Questions on a nanobody designed against TsaE

The surface this nanobody covers is a patch of helix and neighboring loops, mixing acidic and hydrophobic side chains. It belongs to TsaE, a tRNA threonylcarbamoyladenosine biosynthesis protein from Bacillota. All structures here are computer predictions, and every outcome is calculated from the modelled interface rather than measured.

Target sequence: MIKIISNSEKETFDIGVQIGKTLKPNDIVACFGQLGSGKTVLTKGIASAFNINTVNSPTFTLLNEYKGSIDIYHFDAYRITQGDWFSCGFDEYLFNDGICIIEWAENIQDVLPDGAIKVTISECGTGDYNSRQIAIEGATL

Starting nanobody: QVQLQESGGGLVQAGGSLRLSCAASGSDVSKHIVTWYRQAPGKQREWVATMYSSGYTIYASSVEGRFTLSRDNAKNTVYLQMNSLKPEDTAVYYCNLANRSGSYWGQGTQVTVSS

The two are predicted to dock like this:
Amino acid sequence: MIKIISNSEKETFDIGVQIGKTLKPNDIVACFGQLGSGKTVLTKGIASAFNINTVNSPTFTLLNEYKGSIDIYHFDAYRITQGDWFSCGFDEYLFNDGICIIEWAENIQDVLPDGAIKVTISECGTGDYNSRQIAIEGATL
Amino acid sequence: QVQLQESGGGLVQAGGSLRLSCAASGSDVSKHIVTWYRQAPGKQREWVATMYSSGYTIYASSVEGRFTLSRDNAKNTVYLQMNSLKPEDTAVYYCNLANRSGSYWGQGTQVTVSS
């Protein structure tokens, strides 16, 4: 478990870049955290490590695909159940030589593959709205 | 090199049972996510059931309660026990093994359920 304090969107993005540099084909990043915690900013950082600069939130599309040095499949599980995950065919993107990034992974937590990198973004508890704790399981920066 | 062999398909009357096998060589099934899919003629392939390396299982709503996954590590084989079979279960059934190292498919086994 790695715990990092981020004091800005730029720092959250930069932590994303560091995570992205550790990723290999078939890696899965599962992001946890409340609305507005910075999950999409982190995802933009991860994607930039693969020369992908077109990341948008997939809240309404559920899945965005980005081509880069490695393809990135970017999911938003906010509105879906674990059953929906399978009926939408999203499980078929796992282990397909790309990288999967799953926002709102809480909603599919029981069906995440073993070895998924888990990233939790939480408030620091000091009333500083720009500060976040970013906890990383399954990766070494 | 990972190779998969599905077997156990055939013709069965509605209400009957079959047990499909997915036997692997070249890799350990217990370290994979094992998924069964099926494809009826003219239809898209659909998800049936998944077993995680931990042994956790999840089933499509259309088969839950009738189909059961199991694993025999000594034989390096995953089984799909199919009970209370219906004509709509007629399809070619495919086994997939996947983990971080890759994804592998069998050739499929035909299941035909007659009324």

On the target, the helical part includes Phe86, Asp91 and Glu92, while the loops supply Asn26, Asp27, Leu94, Phe95 and the stretch from Asp110 to Gly115. Numbering runs sequentially along each chain, without an antibody scheme. Every edit is to the nanobody, and each mutant is compared with the baseline, the best design so far. The first baseline is the starting nanobody, which the prediction cannot place reliably on the target.

Q: What does Ile58→Tyr do in CDR2?

A: The mutant scores below the baseline and is dropped. Tyrosine offers a ring and a hydroxyl that isoleucine lacks, but neither design has a dependable placement, so no contact can account for the result.

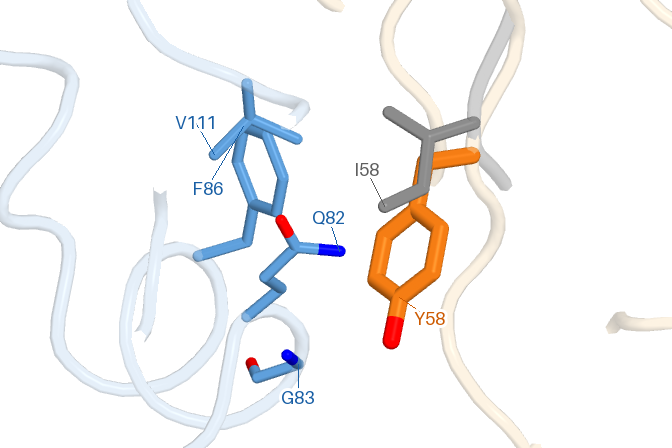
Ile58→Tyr near the target's Gln82, Gly83, Phe86 and Val111, with the old side chain gray, the new one orange and target residues blue. The close-ups each come from a single predicted structure, whose polar contacts are dashed; a bond that most other predictions lack is treated as absent in the text.

Q: How does Asn99→Val + Arg100→His fare in CDR3?

A: The pair is computed to be unfavorable. It removes a polar amide and most of a positive charge, but with the docking still uncertain, the two effects cannot be separated.

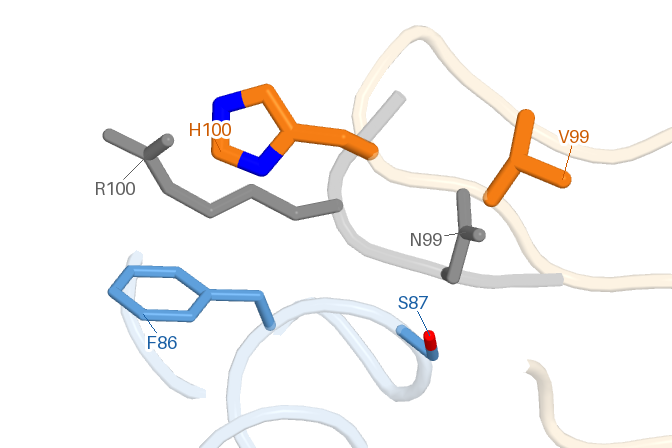
Asn99→Val + Arg100→His near the target's Phe86 and Ser87, with the old binder laid onto the new pose.

Q: What about Gly102→Asn, in the same loop?

A: This scores below the baseline. Replacing glycine restricts the backbone, though without a settled complex there is no telling whether that matters here.

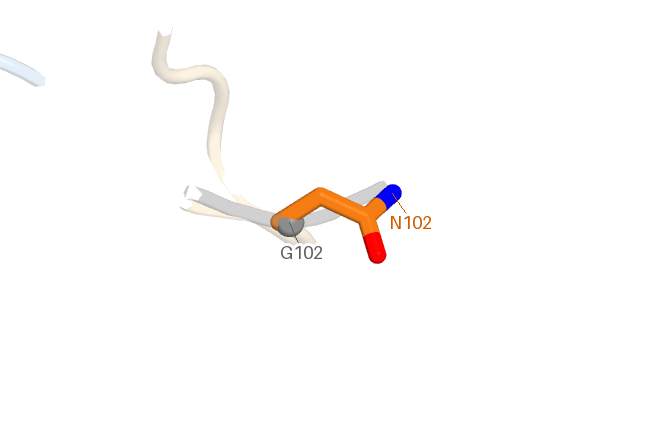
Gly102→Asn, with no target residue close enough to draw.

Q: And Ser103→Leu, next along CDR3?

A: The edit is computed to be unfavorable, and the starting design stays. A small hydroxyl gives way to a larger, oily side chain, and the nanobody's position remains unresolved.

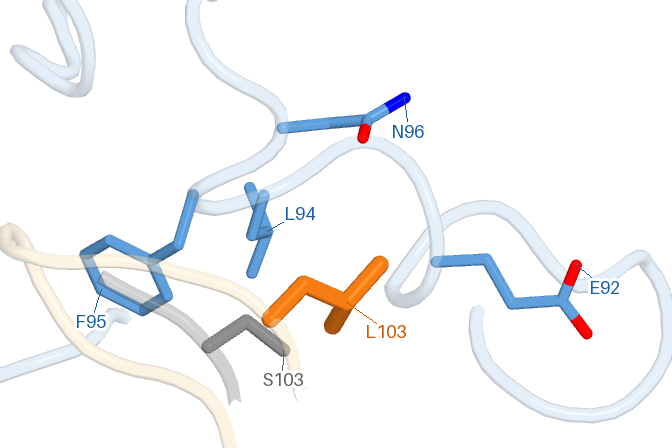
Ser103→Leu beside the target's Glu92, Leu94, Phe95 and Asn96.

Q: What happens with His32→Tyr in CDR1?

A: It scores above the starting design and becomes the baseline. The nanobody now has a predicted placement from which contacts can be read, yet its Tyr32 makes no consistent contact with the target. The benefit may be indirect, perhaps through the shape of CDR1.

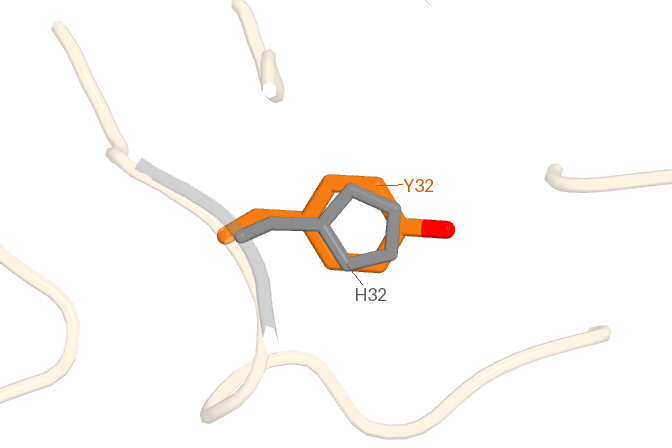
His32→Tyr, with no target residue within drawing distance.

Q: What follows from Arg100→Glu + Gly102→Leu in CDR3?

A: The mutant scores far below the new baseline. There, the nanobody's Arg100 forms a salt bridge with the target's Asp27, and its backbone hydrogen-bonds to the target's Asn26. The nanobody's Gly102 only grazes the target's Asn26 and Phe95. After the edits, the placement is no longer reliable. Glutamate facing aspartate would plausibly repel, but the added bulk of leucine could also contribute.

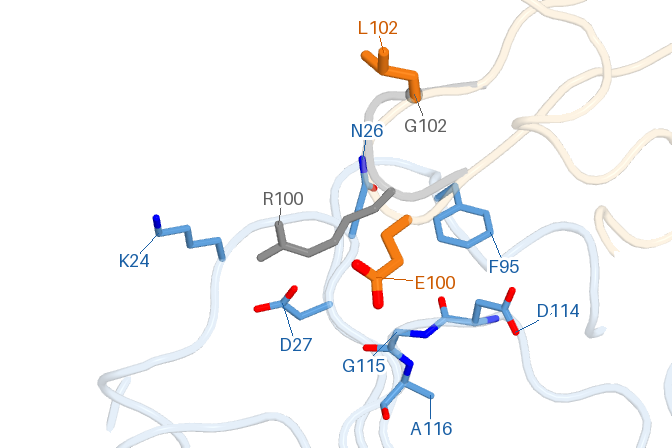
Arg100→Glu + Gly102→Leu, laid onto the earlier design's pose, near the target's Asn26, Asp27 and Phe95.

Q: How does Tyr56→Glu perform in CDR2?

A: It is computed to be strongly unfavorable. The tyrosine lightly brushes the target's Gln82, Asp110 and Val111, whereas the glutamate mutant has no clear docking. A negative charge near the target's Asp110 is a possible reason, since so little direct contact is given up.

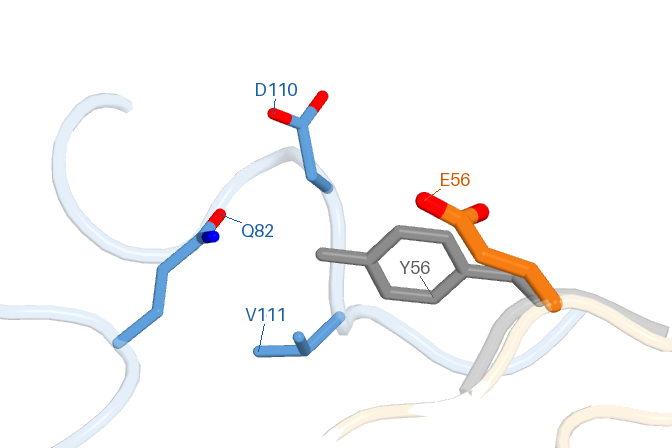
Tyr56→Glu, laid onto the earlier design's pose, near the target's Gln82, Asp110 and Val111.

Q: What is the effect of Asn99→Leu in CDR3?

A: This mutant falls far below the baseline. The asparagine makes only glancing contact with the target's Phe95, and although leucine might seem a suitable partner for that ring, the complex becomes uncertain. So faint a contact does not explain the loss; the asparagine may help shape the loop.

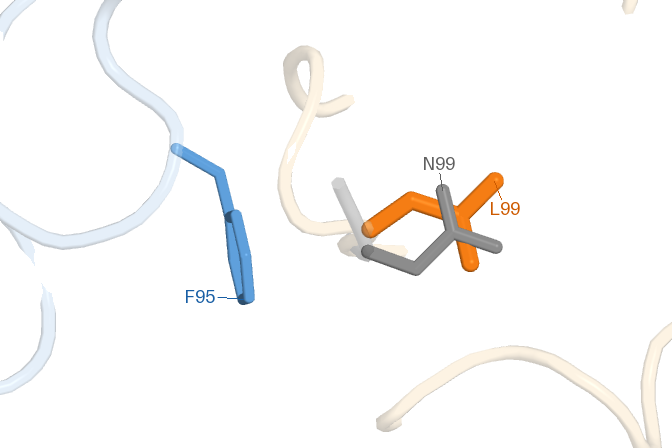
Asn99→Leu, laid onto the earlier design's pose, beside the target's Phe95.

Q: What comes of Thr35→Trp + Tyr56→Arg, in CDR1 and CDR2?

A: Together they are computed to be highly unfavorable. The nanobody's Thr35 has no regular target contact, its Tyr56 just skims the target, and the mutant cannot be placed with confidence. Tryptophan may be too large for its surroundings, but neither edit can be blamed individually.

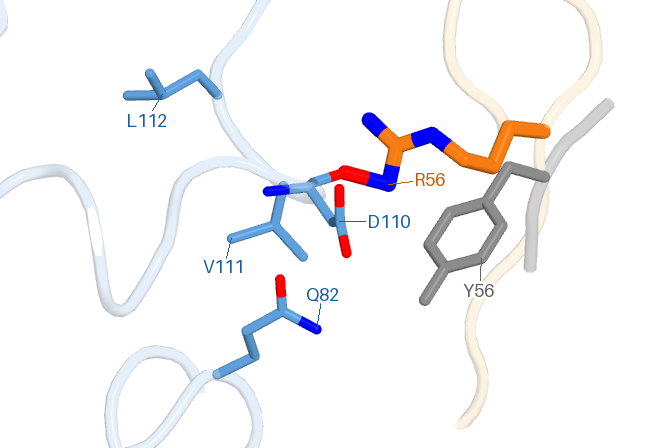
The Tyr56→Arg edit near the target's Gln82, Asp110, Val111 and Leu112.

Q: Where does Ala98→Met + Arg100→Ser leave the design?

A: It scores far below the baseline. In CDR3, Ala98 rests against the target's Phe95 and Arg100 pairs with the target's Asp27; the mutant loses this defined arrangement. Methionine may crowd a spot that fits a methyl group, and serine cannot form a salt bridge. Either could be responsible.

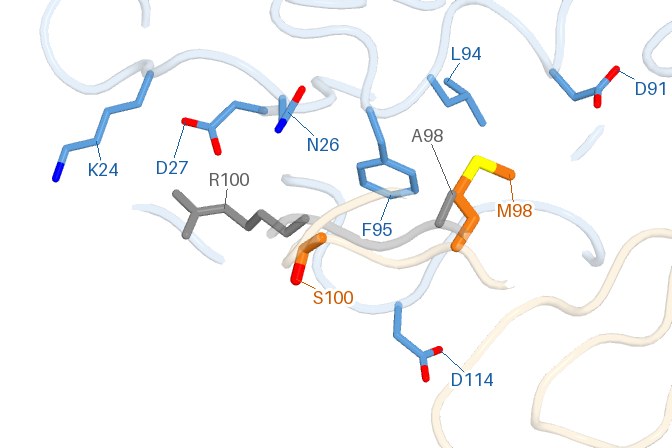
Ala98→Met + Arg100→Ser near the target's Asn26, Asp27, Leu94 and Phe95.

Q: What does Tyr52→Trp do in CDR2?

A: The swap is computed to be strongly unfavorable. The tyrosine lies against the target's Phe86 and Val111 and hydrogen-bonds to that valine's backbone. With tryptophan, no dependable complex emerges. Being aromatic is apparently not enough, as the larger ring system has a different shape and lacks the hydroxyl.

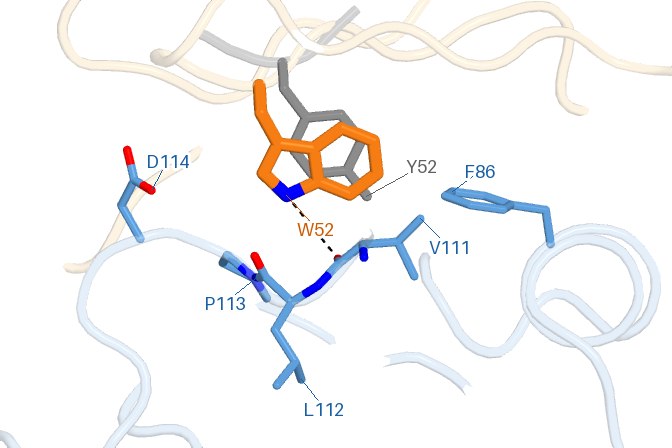
Tyr52→Trp beside the target's Phe86, Val111, Leu112 and Pro113.

Q: And Tyr52→Asp at the same position?

A: This also scores far below the baseline, again with uncertain docking. Aspartate is probably too short to reproduce the tyrosine's hydrogen bond, and it brings a charge to a hydrophobic spot.

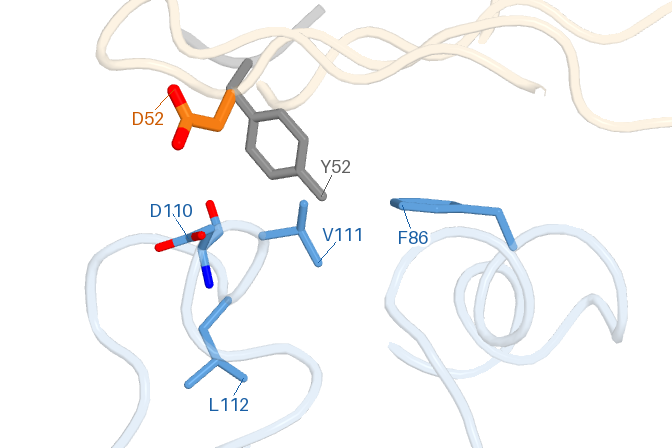
Tyr52→Asp beside the target's Phe86, Asp110, Val111 and Leu112.

Q: How does Ile33→Tyr fare in CDR1?

A: It is computed to be unfavorable, so the baseline still carries only His32→Tyr. The isoleucine nestles against the target's Pro113, while the tyrosine mutant has no trustworthy placement. A compact, branched side chain may fit the proline better than a long ring.

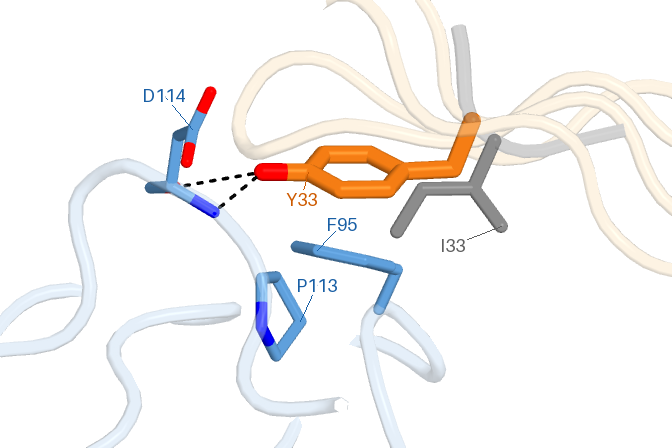
Ile33→Tyr near the target's Phe95, Pro113 and Asp114.

Q: What happens with Ile58→Tyr + Ser103→Arg, in CDR2 and CDR3?

A: The pair scores far above the baseline, and both edits are kept. The nanobody's Ile58 leaned on the target's Phe86; Tyr58 sits against the target's Val111 and hydrogen-bonds to the backbone of its Asp110. The nanobody's Ser103 scarcely reached the target's Phe95; Arg103 lies along the target's Glu92 and Phe95 and hydrogen-bonds to the backbone of its Asp91, Glu92 and Leu94.

Arginine's long reach and hydrogen-bond donors seem well suited to backbone carbonyls there. Still, neither edit is tested alone on this baseline, so they share the credit. The earlier loss with Ile58→Tyr came in a different background.

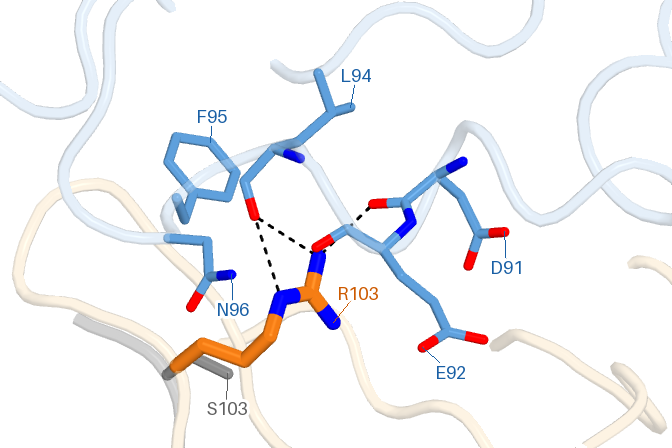
The Ser103→Arg edit beside the target's Asp91, Glu92, Leu94, Phe95 and Asn96.

Q: What does Tyr56→Lys do in CDR2?

A: It is computed to be favorable and joins the baseline. By now the tyrosine has no persistent target contact, and neither does the lysine, so contacts do not explain the gain. A positive charge near an acidic surface might help. That would fit the loss with glutamate, while arginine was tried only alongside another edit.

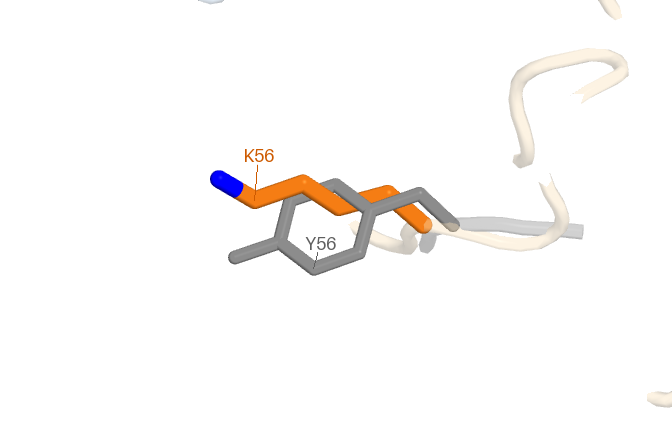
Tyr56→Lys, with no target residue near enough to show.

Q: What about Tyr52→Ser in CDR2?

A: The mutant scores far below the baseline and is discarded. The tyrosine's packing and backbone hydrogen bond with the target's Val111 both disappear, as serine keeps no steady hold on the target. The nanobody's Arg103 gains packing against the target's Phe95, which does not compensate. Taken with tryptophan and aspartate, this suggests the position needs both tyrosine's ring and its hydroxyl's reach.

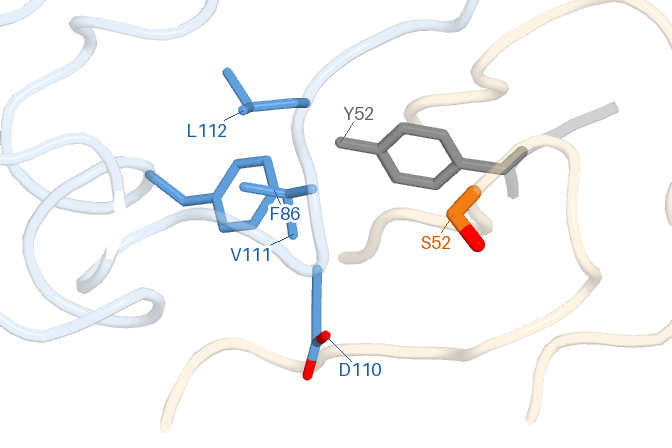
Tyr52→Ser near the target's Phe86, Asp110, Val111 and Leu112.

The best design overall carries His32→Tyr + Tyr56→Lys + Ile58→Tyr + Ser103→Arg. It scores far above the start, and its interface is predicted with confidence.

Final nanobody: QVQLQESGGGLVQAGGSLRLSCAASGSDVSKYIVTWYRQAPGKQREWVATMYSSGKTYYASSVEGRFTLSRDNAKNTVYLQMNSLKPEDTAVYYCNLANRSGRYWGQGTQVTVSS

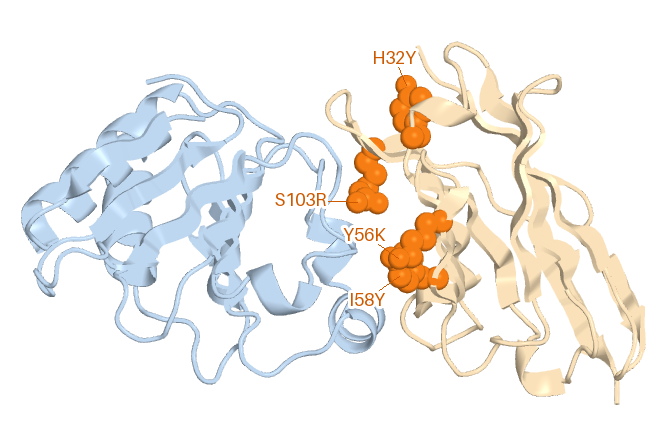
The whole final complex, with the target pale blue, the binder pale orange and side chains that differ from the start as orange spheres.

Q: What does this target want from a binder?

A: The predictions favor hydrophobic cover combined with hydrogen bonds to the target's backbone. In CDR2, Tyr52 and Tyr58 lie against the target's Val111 and bond to the backbone of its Val111 and Asp110, respectively. The nanobody's Trp47, Thr50 and Tyr58 cover the target's Phe86, while its compact Ile33 and Ala98 meet the target's Pro113 and Phe95.

Around the acidic residues, the predictions favor positive charges and hydrogen-bond donors. The nanobody's Arg100 pairs with the target's Asp27, and its Arg103 bonds to the backbone of the target's Asp91, Leu94 and Phe95. From the framework, untouched by any edit, Arg45 forms a salt bridge with the target's Glu92, and Tyr37 hydrogen-bonds to the target's Asp91. The nanobody's Tyr32 and Lys56 are favored without steady contact.

The predictions argue against replacing the nanobody's Tyr52, putting tyrosine at position 33 or leucine at 99, and placing an acid at 56. Losing Arg100 or enlarging Ala98 also looks risky, though those edits were tested only in combinations.